The target was an LTXXQ motif family protein from Mucilaginibacter, possibly a single domain of it.

Target sequence: MKKLIILCGFISIMNVACAQQMQKTPNQRAEHKTLLLQKQLSLNKEQARKVKVIMLEQAVRIDSLKANRQAEKRNRRLTKRQIIAQTDGRMEKILSADQEATYLKWKELKKAKHSRNGKQAD

Starting minibinder sequence: VDKEDAEVNVELYIDDAQDLMEDDPDDPDVQAEVDDAAEFIERFARENGVVEVAEEFLRRYRRWRRRVRRQ

The predicted pose of the binder on its target:
Amino acid sequence: MKKLIILCGFISIMNVACAQQMQKTPNQRAEHKTLLLQKQLSLNKEQARKVKVIMLEQAVRIDSLKANRQAEKRNRRLTKRQIIAQTDGRMEKILSADQEATYLKWKELKKAKHSRNGKQAD
Amino acid sequence: VDKEDAEVNVELYIDDAQDLMEDDPDDPDVQAEVDDAAEFIERFARENGVVEVAEEFLRRYRRWRRRVRRQ
Repeated sequence: MKKLIILCGFISIMNVACAQQMQKTPNQRAEHKTLLLQKQLSLNKEQARKVKVIMLEQAVRIDSLKANRQAEKRNRRLTKRQIIAQTDGRMEKILSADQEATYLKWKELKKAKHSRNGKQAD
Repeated sequence: VDKEDAEVNVELYIDDAQDLMEDDPDDPDVQAEVDDAAEFIERFARENGVVEVAEEFLRRYRRWRRRVRRQ
């Protein structure tokens, strides 16, 4: 005689929660990034449409890069930096001078903190 | 800075930091960049009263950092 009463249902619930957080599509990520940039840069309607296309293409290229598990990690990092640099160049073409300055200032603020201890104290 | 603008900035910084965490966790330069980004995100969110926006990311960062140190 055997009774198979198994408490296995709770384990599946945890896996579903993890999968839901990992299900964002390139389009969803691009829309979210575009909304944030639209608020930060005060993009007009045409600019927001063009930024959405740019961010979607970046997201797709990065996802394809990450899916290539055969490539060496260092090469993937270098290629990702090239994709980001190309995206920045595309943004420059559609932003006004003031918007581009804000965009670059935001990106440089993160980099500048890395070298904050190198100030003029010397 | 408006609270909504601060939330937008924090989300942008988090997006970039999470992307770094998925890169090469064995590279000390990547680890340092992630550590710097997480410190900046926490400080910025705290200074601007939007810590709640960064809480999930900071939990994920701490988990990630423990995993990296085990190696």

All structures and binding outcomes described here were predicted by computation, and none was measured.

## Round 1: V8L and D19G

In the starting design, the first baseline, binder Val8 rested against target Leu36 and Lys39, and binder Asp19 formed salt bridges with target Lys66 and Lys80. Of the baseline and the V8L/D19G variant, the baseline was the better predicted binder. The variant could not be placed reliably. Glycine removes the charge and tends to loosen a helix, but the leucine may also have contributed.

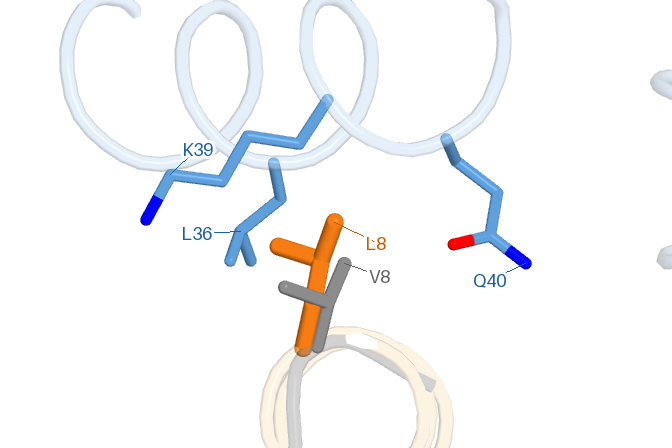
V8L near target Leu36, Lys39 and Gln40, overlaid on the earlier pose, with the old side chain gray, the new one orange and target residues blue. Here and below, any dashes link polar atoms that lie close in one sampled model; the text counts only contacts that most of the models share.

## Round 2: E11G

Binder Glu11, on the first helix, hydrogen-bonded to target His32 and lay against Leu36. With E11G applied, binding was predicted to weaken, and the mutation was dropped. No dependable pose emerged, probably because glycine offers neither a side chain to cover Leu36 nor support for the helix.

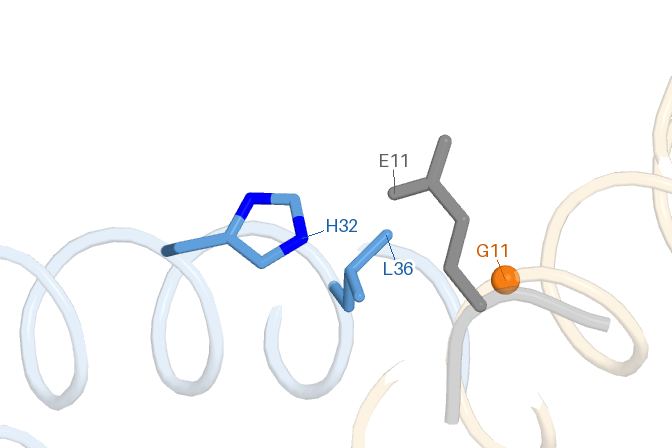
E11G beside target His32 and Leu36.

## Round 3: E11R and D27E

Binder Glu11 was changed again, together with Asp27, a loop residue paired with target Arg77. Carrying E11R and D27E, the binder was expected to bind worse than the baseline. Its position became uncertain. Arginine may have been repelled by this basic target, or the longer glutamate may have fitted the loop poorly.

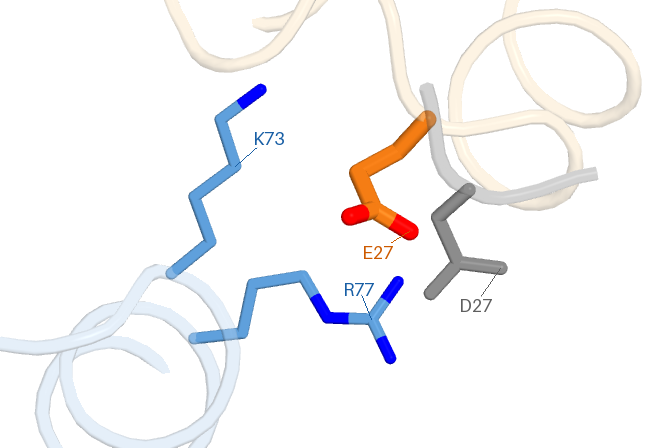
D27E near target Lys73 and Arg77.

## Round 4: F40D

Binder Phe40, on the second helix, leaned on target Lys113. When F40D was tried, modelled binding held about steady, and the baseline was retained. Asp40 made no lasting contact, while binder Tyr13 gained one with target Leu109. The ring thus seemed dispensable at this stage.

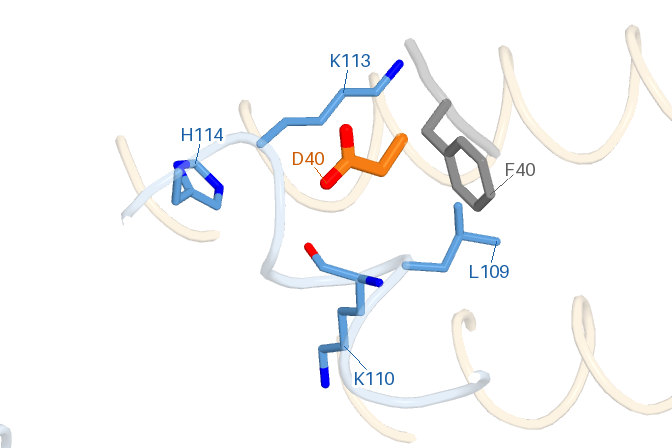
F40D with target Leu109, Lys110, Lys113 and His114.

## Round 5: D16R and E33D

Binder Asp16 bridged target Lys33 and Lys110, whereas binder Glu33 had no stable partner. For predicted binding, D16R with E33D was inconsequential, and neither was kept. Arg16 lay near the like charges of target Lys107 and Lys110, and the binder shifted. Its Asp19 lost both salt bridges and its Phe40 left target Lys113, while its Asn9 reached target Trp106. These contacts did not explain the tolerance.

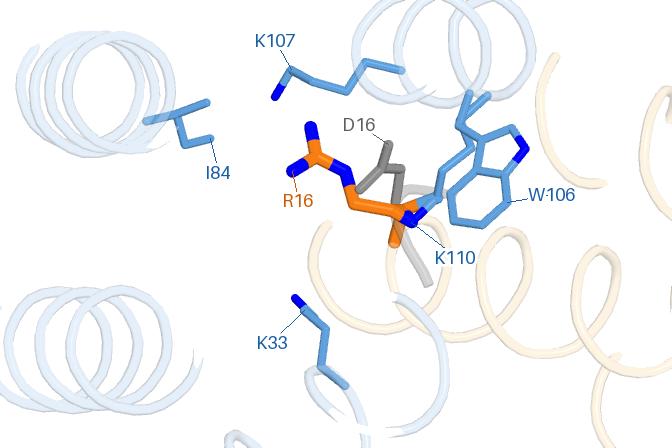
D16R among target Lys33, Ile84, Trp106, Lys107 and Lys110.

## Round 6: D36H

Binder Asp36, on the second helix, only grazed target Lys113 and His114. Between the baseline and the D36H variant, neither was clearly the better predicted binder, so the baseline stood. The pose moved and His36 merely brushed Lys113, suggesting a peripheral position.

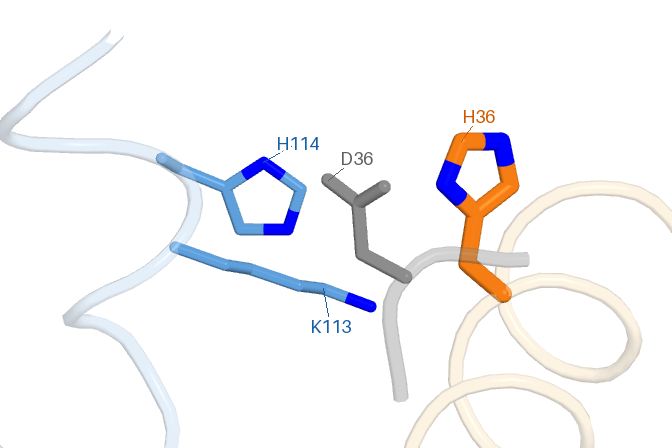
D36H near target Lys113 and His114.

## Round 7: E22D and P25V

Binder Glu22 formed a salt bridge with target Lys66, and the binder's loop residue Pro25 had no regular contact. With E22D and P25V applied, binding was predicted to weaken, and both were discarded. The placement was unreliable. A shorter acid might reach Lys66 less easily, and losing proline might relax the loop, but the effects were not separated.

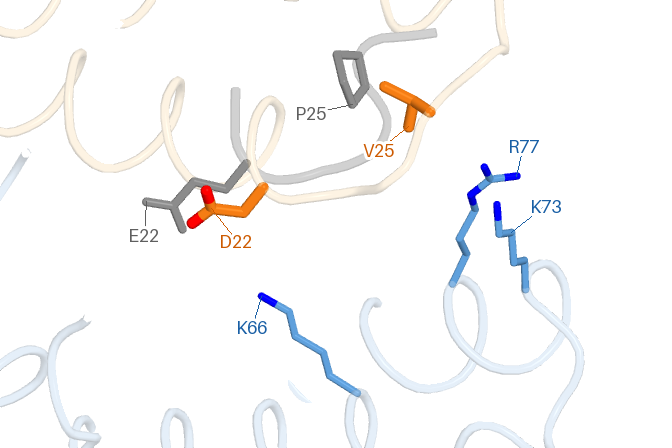
E22D and P25V with target Lys66, Lys73 and Arg77.

## Round 8: D27Y

Binder Asp27, the partner of target Arg77, was next mutated alone. Carrying D27Y, the binder was expected to bind worse than the baseline, which remained in place. No trustworthy pose was found. Tyrosine removed the charge and added bulk, either of which could have disturbed the pairing.

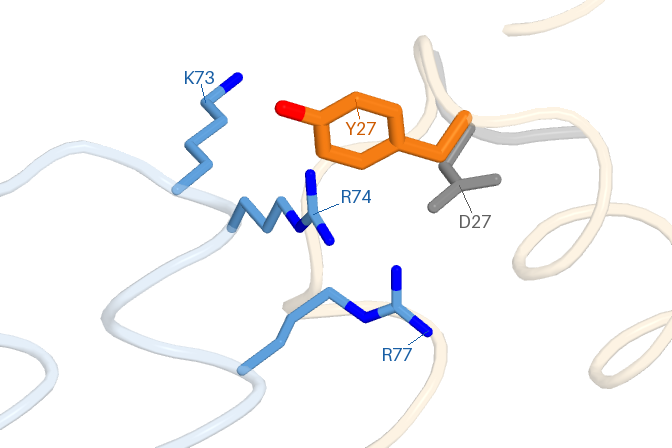
D27Y, overlaid on the earlier pose, near target Lys73, Arg74 and Arg77.

## Round 9: D27N

Asparagine offered a neutral residue of similar size to binder Asp27, opposite target Arg77. When D27N was tried, modelled binding dropped, and the aspartate was retained. The pose was again uncertain. Since shape had hardly changed, the negative charge probably mattered, although the glutamate variant of round 3 left open whether charge was sufficient.

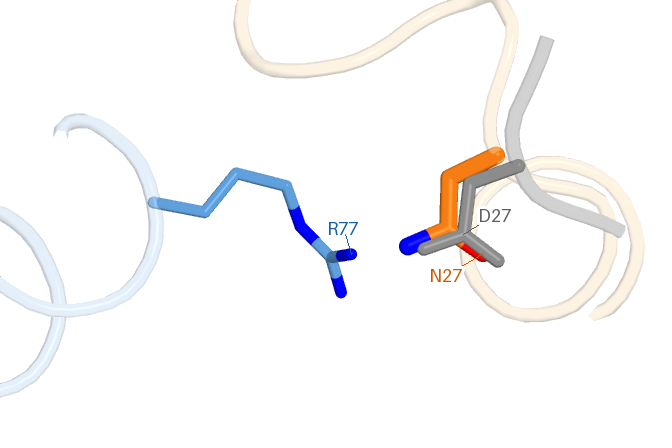
D27N, overlaid on the earlier pose, beside target Arg77.

## Round 10: D24N

Binder Asp24, in the same loop, lay against target Lys73. For predicted binding, D24N was harmful, and it was rejected. The variant had no well-defined placement. Although Asp24 had formed no salt bridge, its charge may have helped attract the loop to this basic surface.

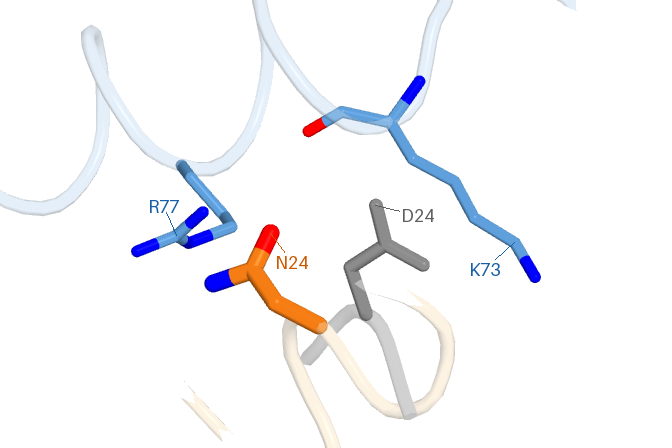
D24N near target Lys73 and Arg77.

## Round 11: D19E and E39D

Binder Asp19 paired with target Lys66 and Lys80, while binder Glu39, on the second helix, had no persistent contact. Of the baseline and the D19E/E39D variant, the variant was the better predicted binder and became the new baseline. Glu19 now bridged to target Arg29, and Asp39 remained unengaged. Binder Val8 gained contact with target Gln40, and binder Asp24 left target Lys73. Glutamate's longer reach and greater helix preference offered a plausible explanation, but neither mutation was tested alone.

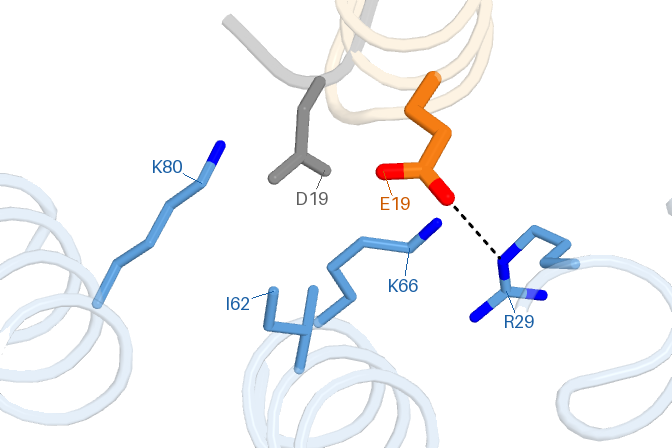
D19E among target Arg29, Ile62, Lys66 and Lys80.

## Round 12: E11P and L12F

In the new baseline, binder Glu11 touched target Leu36, and binder Leu12 nestled among target Leu36, Leu37, Gln40 and Trp106. With E11P and L12F applied, binding was predicted to weaken sharply, and neither was carried forward. No credible pose remained. Proline interrupts a helix's backbone hydrogen bonds, and phenylalanine may have crowded the leucine's site; either could have sufficed.

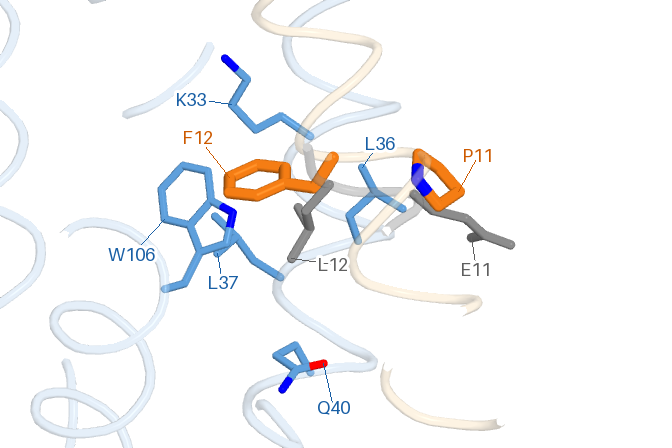
L12F and E11P with target Lys33, Leu36, Leu37, Gln40 and Trp106.

## Round 13: D16G and E33D

Binder Asp16 bridged target Lys33 and Lys110 and contacted Trp106, while binder Glu33 skimmed target His114. Carrying D16G and E33D, the binder was expected to bind far worse than the baseline, and both were dropped. It could not be positioned with confidence. E33D had been tolerated alongside D16R on the earlier baseline, so suspicion fell on glycine, perhaps through lost packing and helix stability more than lost charge.

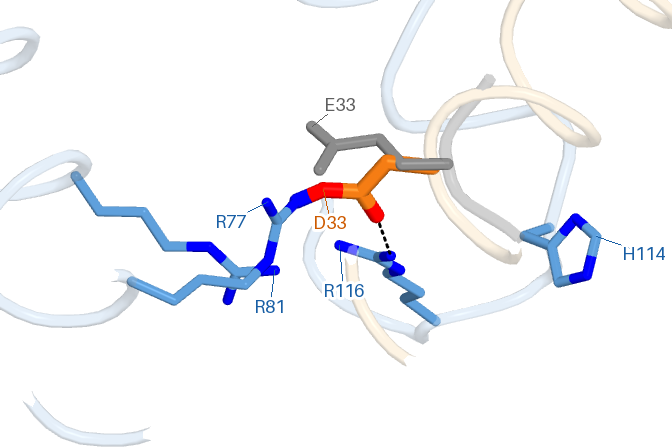
E33D near target Arg77, Arg81, His114 and Arg116.

## Round 14: N9W

Binder Asn9, on the first helix, hydrogen-bonded to target Gln40. When N9W was tried, modelled binding rose greatly, and the variant became the baseline. Trp9 lay across target Thr102, Lys105, Trp106 and Leu109. Elsewhere, binder Asp24 lost a salt bridge to target Arg76, and binder Asp36 lost a hydrogen bond to target His114. The broad indole ring probably buried enough nonpolar surface to outweigh these exposed polar contacts.

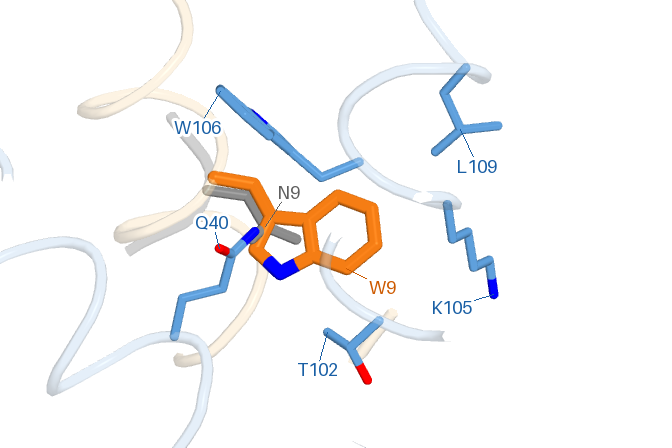
N9W among target Gln40, Thr102, Lys105, Trp106 and Leu109.

## Round 15: Y13K

Binder Tyr13, one turn beyond Trp9, rested on target Trp106 and hydrogen-bonded to its backbone. For predicted binding, Y13K was very harmful, and tyrosine was kept. The variant lacked a reliable pose. Lysine presumably could not reproduce the aromatic packing, and it brought a positive charge toward target Lys110.

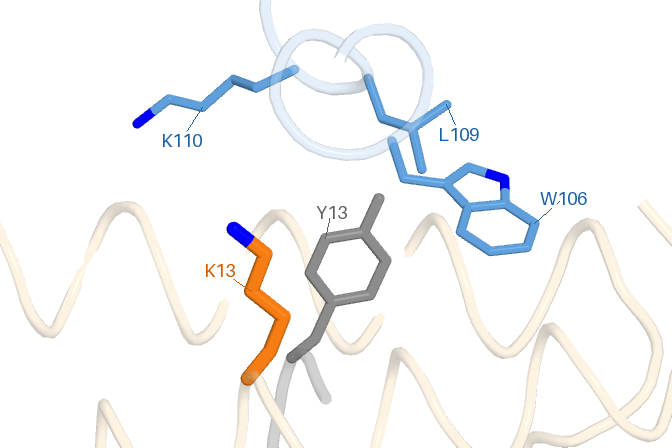
Y13K beside target Trp106, Leu109 and Lys110.

## Round 16: E22D and F40H

Binder Glu22 now only brushed target Met22, whereas binder Phe40 covered target Leu109, Lys110 and Lys113. Of the baseline and the E22D/F40H variant, the baseline was by far the better predicted binder. In a shifted pose, Asp22 grazed target Lys66 and His40 retained only Leu109. Binder Tyr13 lost its hydrogen bond, although binder Trp9 and Asp16 gained packing against target Gln40 and Lys110, respectively. Phe40 may have become more important since round 4, but E22D had also appeared in the predicted decline of round 7.

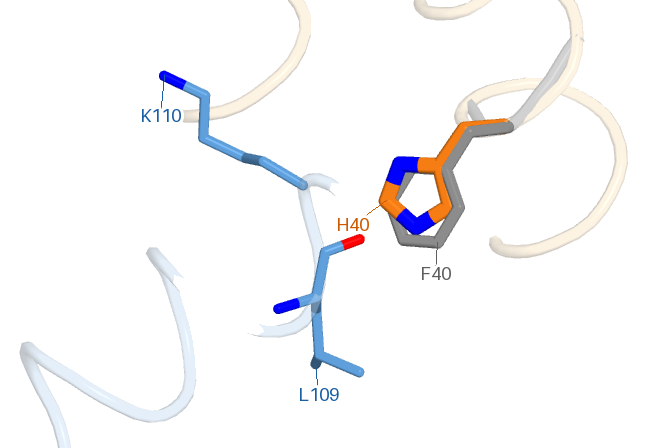
F40H near target Leu109 and Lys110, with the old binder overlaid on the new pose.

## Round 17: V8I and L20V

Binder Val8 sat against target Lys39 and Gln40, and binder Leu20, also on the first helix, lightly touched target Lys80. With V8I and L20V applied, binding was predicted to strengthen, and both entered the baseline. Each new residue kept its predecessor's partners. Binder Trp9 gained contact with target Gln40, and binder Glu19 exchanged target Arg29 for a salt bridge and backbone hydrogen bond with Lys66, while binder Asp23 lost its bridge to target Lys80. The helix may have settled more favorably, though neither mutation could be credited alone.

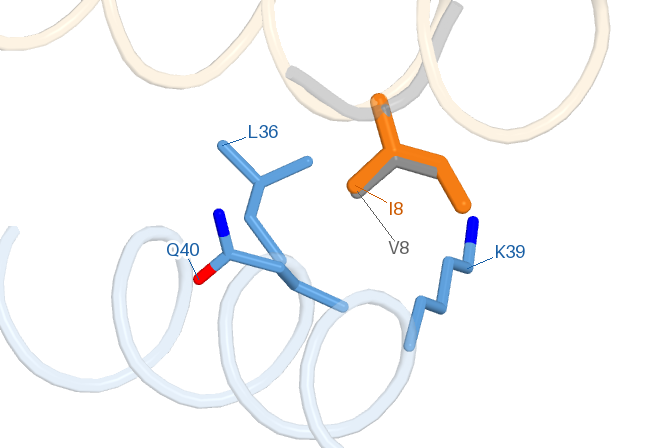
V8I beside target Leu36, Lys39 and Gln40.

## Round 18: E11Q and E47M

Binder Glu11 lay against target Leu36, and binder Glu47, on the second helix, paired with target Lys113. Carrying E11Q and E47M, the binder was expected to bind like the baseline, which was retained. Gln11 preserved the Leu36 contact, Met47 found no consistent partner, and binder Asp24 gained a salt bridge to target Arg69. Position 11 therefore seemed to need a suitable side chain more than a negative charge.

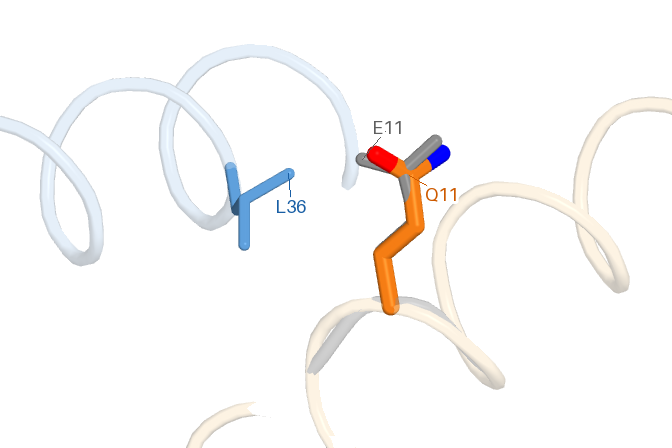
E11Q beside target Leu36.

## The final design and the target's preferences

The best design came from round 17 and carried V8I, N9W, D19E, L20V and E39D. It was predicted, with a confidently modelled interface, to bind far better than the starting design.

Final sequence: VDKEDAEIWVELYIDDAQEVMEDDPDDPDVQAEVDDAADFIERFARENGVVEVAEEFLRRYRRWRRRVRRQ

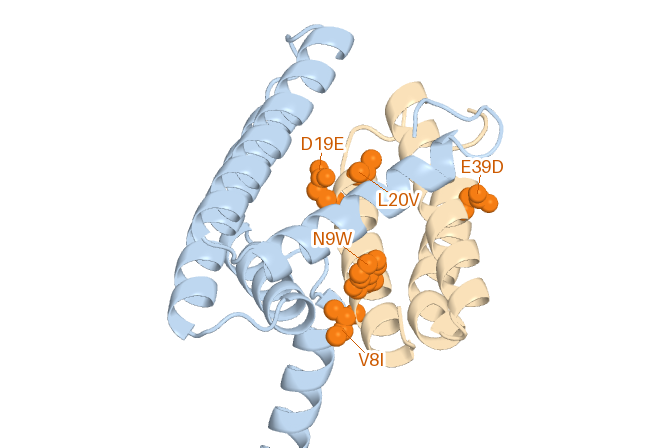
The final complex, with the target pale blue, the binder pale orange and side chains that differ from the start as orange spheres.

The predictions favored a nonpolar core on the binder's first helix. Trp9, the only mutation shown alone to improve predicted binding, covered target Gln40, Lys105, Trp106 and Leu109. Binder Leu12 fitted between target Leu36, Leu37 and Trp106, and binder Tyr13 supplied both a ring and a hydrogen bond to Trp106. At the edge, the models accepted a branched aliphatic residue at binder position 8 and glutamate or glutamine at 11. From the second helix, Phe40 and Phe44 reached target Leu109, although their individual contributions remained uncertain.

Around this core, the predictions favored acids facing the target's basic residues. In the final model, binder Asp16 paired with target Lys33, Glu19 with Lys66 and Lys80, Asp23 with Arg76, and Asp29 with Arg77. Salt-bridge partners changed between models, so an acidic surface appeared more important than any fixed pairing, and the charges at binder positions 16 and 47 could be replaced in paired mutations with little predicted effect.

The predictions argued against neutralizing binder Asp24 or Asp27, at least in the starting design, and against lysine at position 13. Every variant with glycine or proline introduced into the first helix was also predicted to bind worse, though only E11G was tested alone. Overall, the models favored an intact helix presenting aromatic and aliphatic side chains around target Trp106, followed by an acidic loop.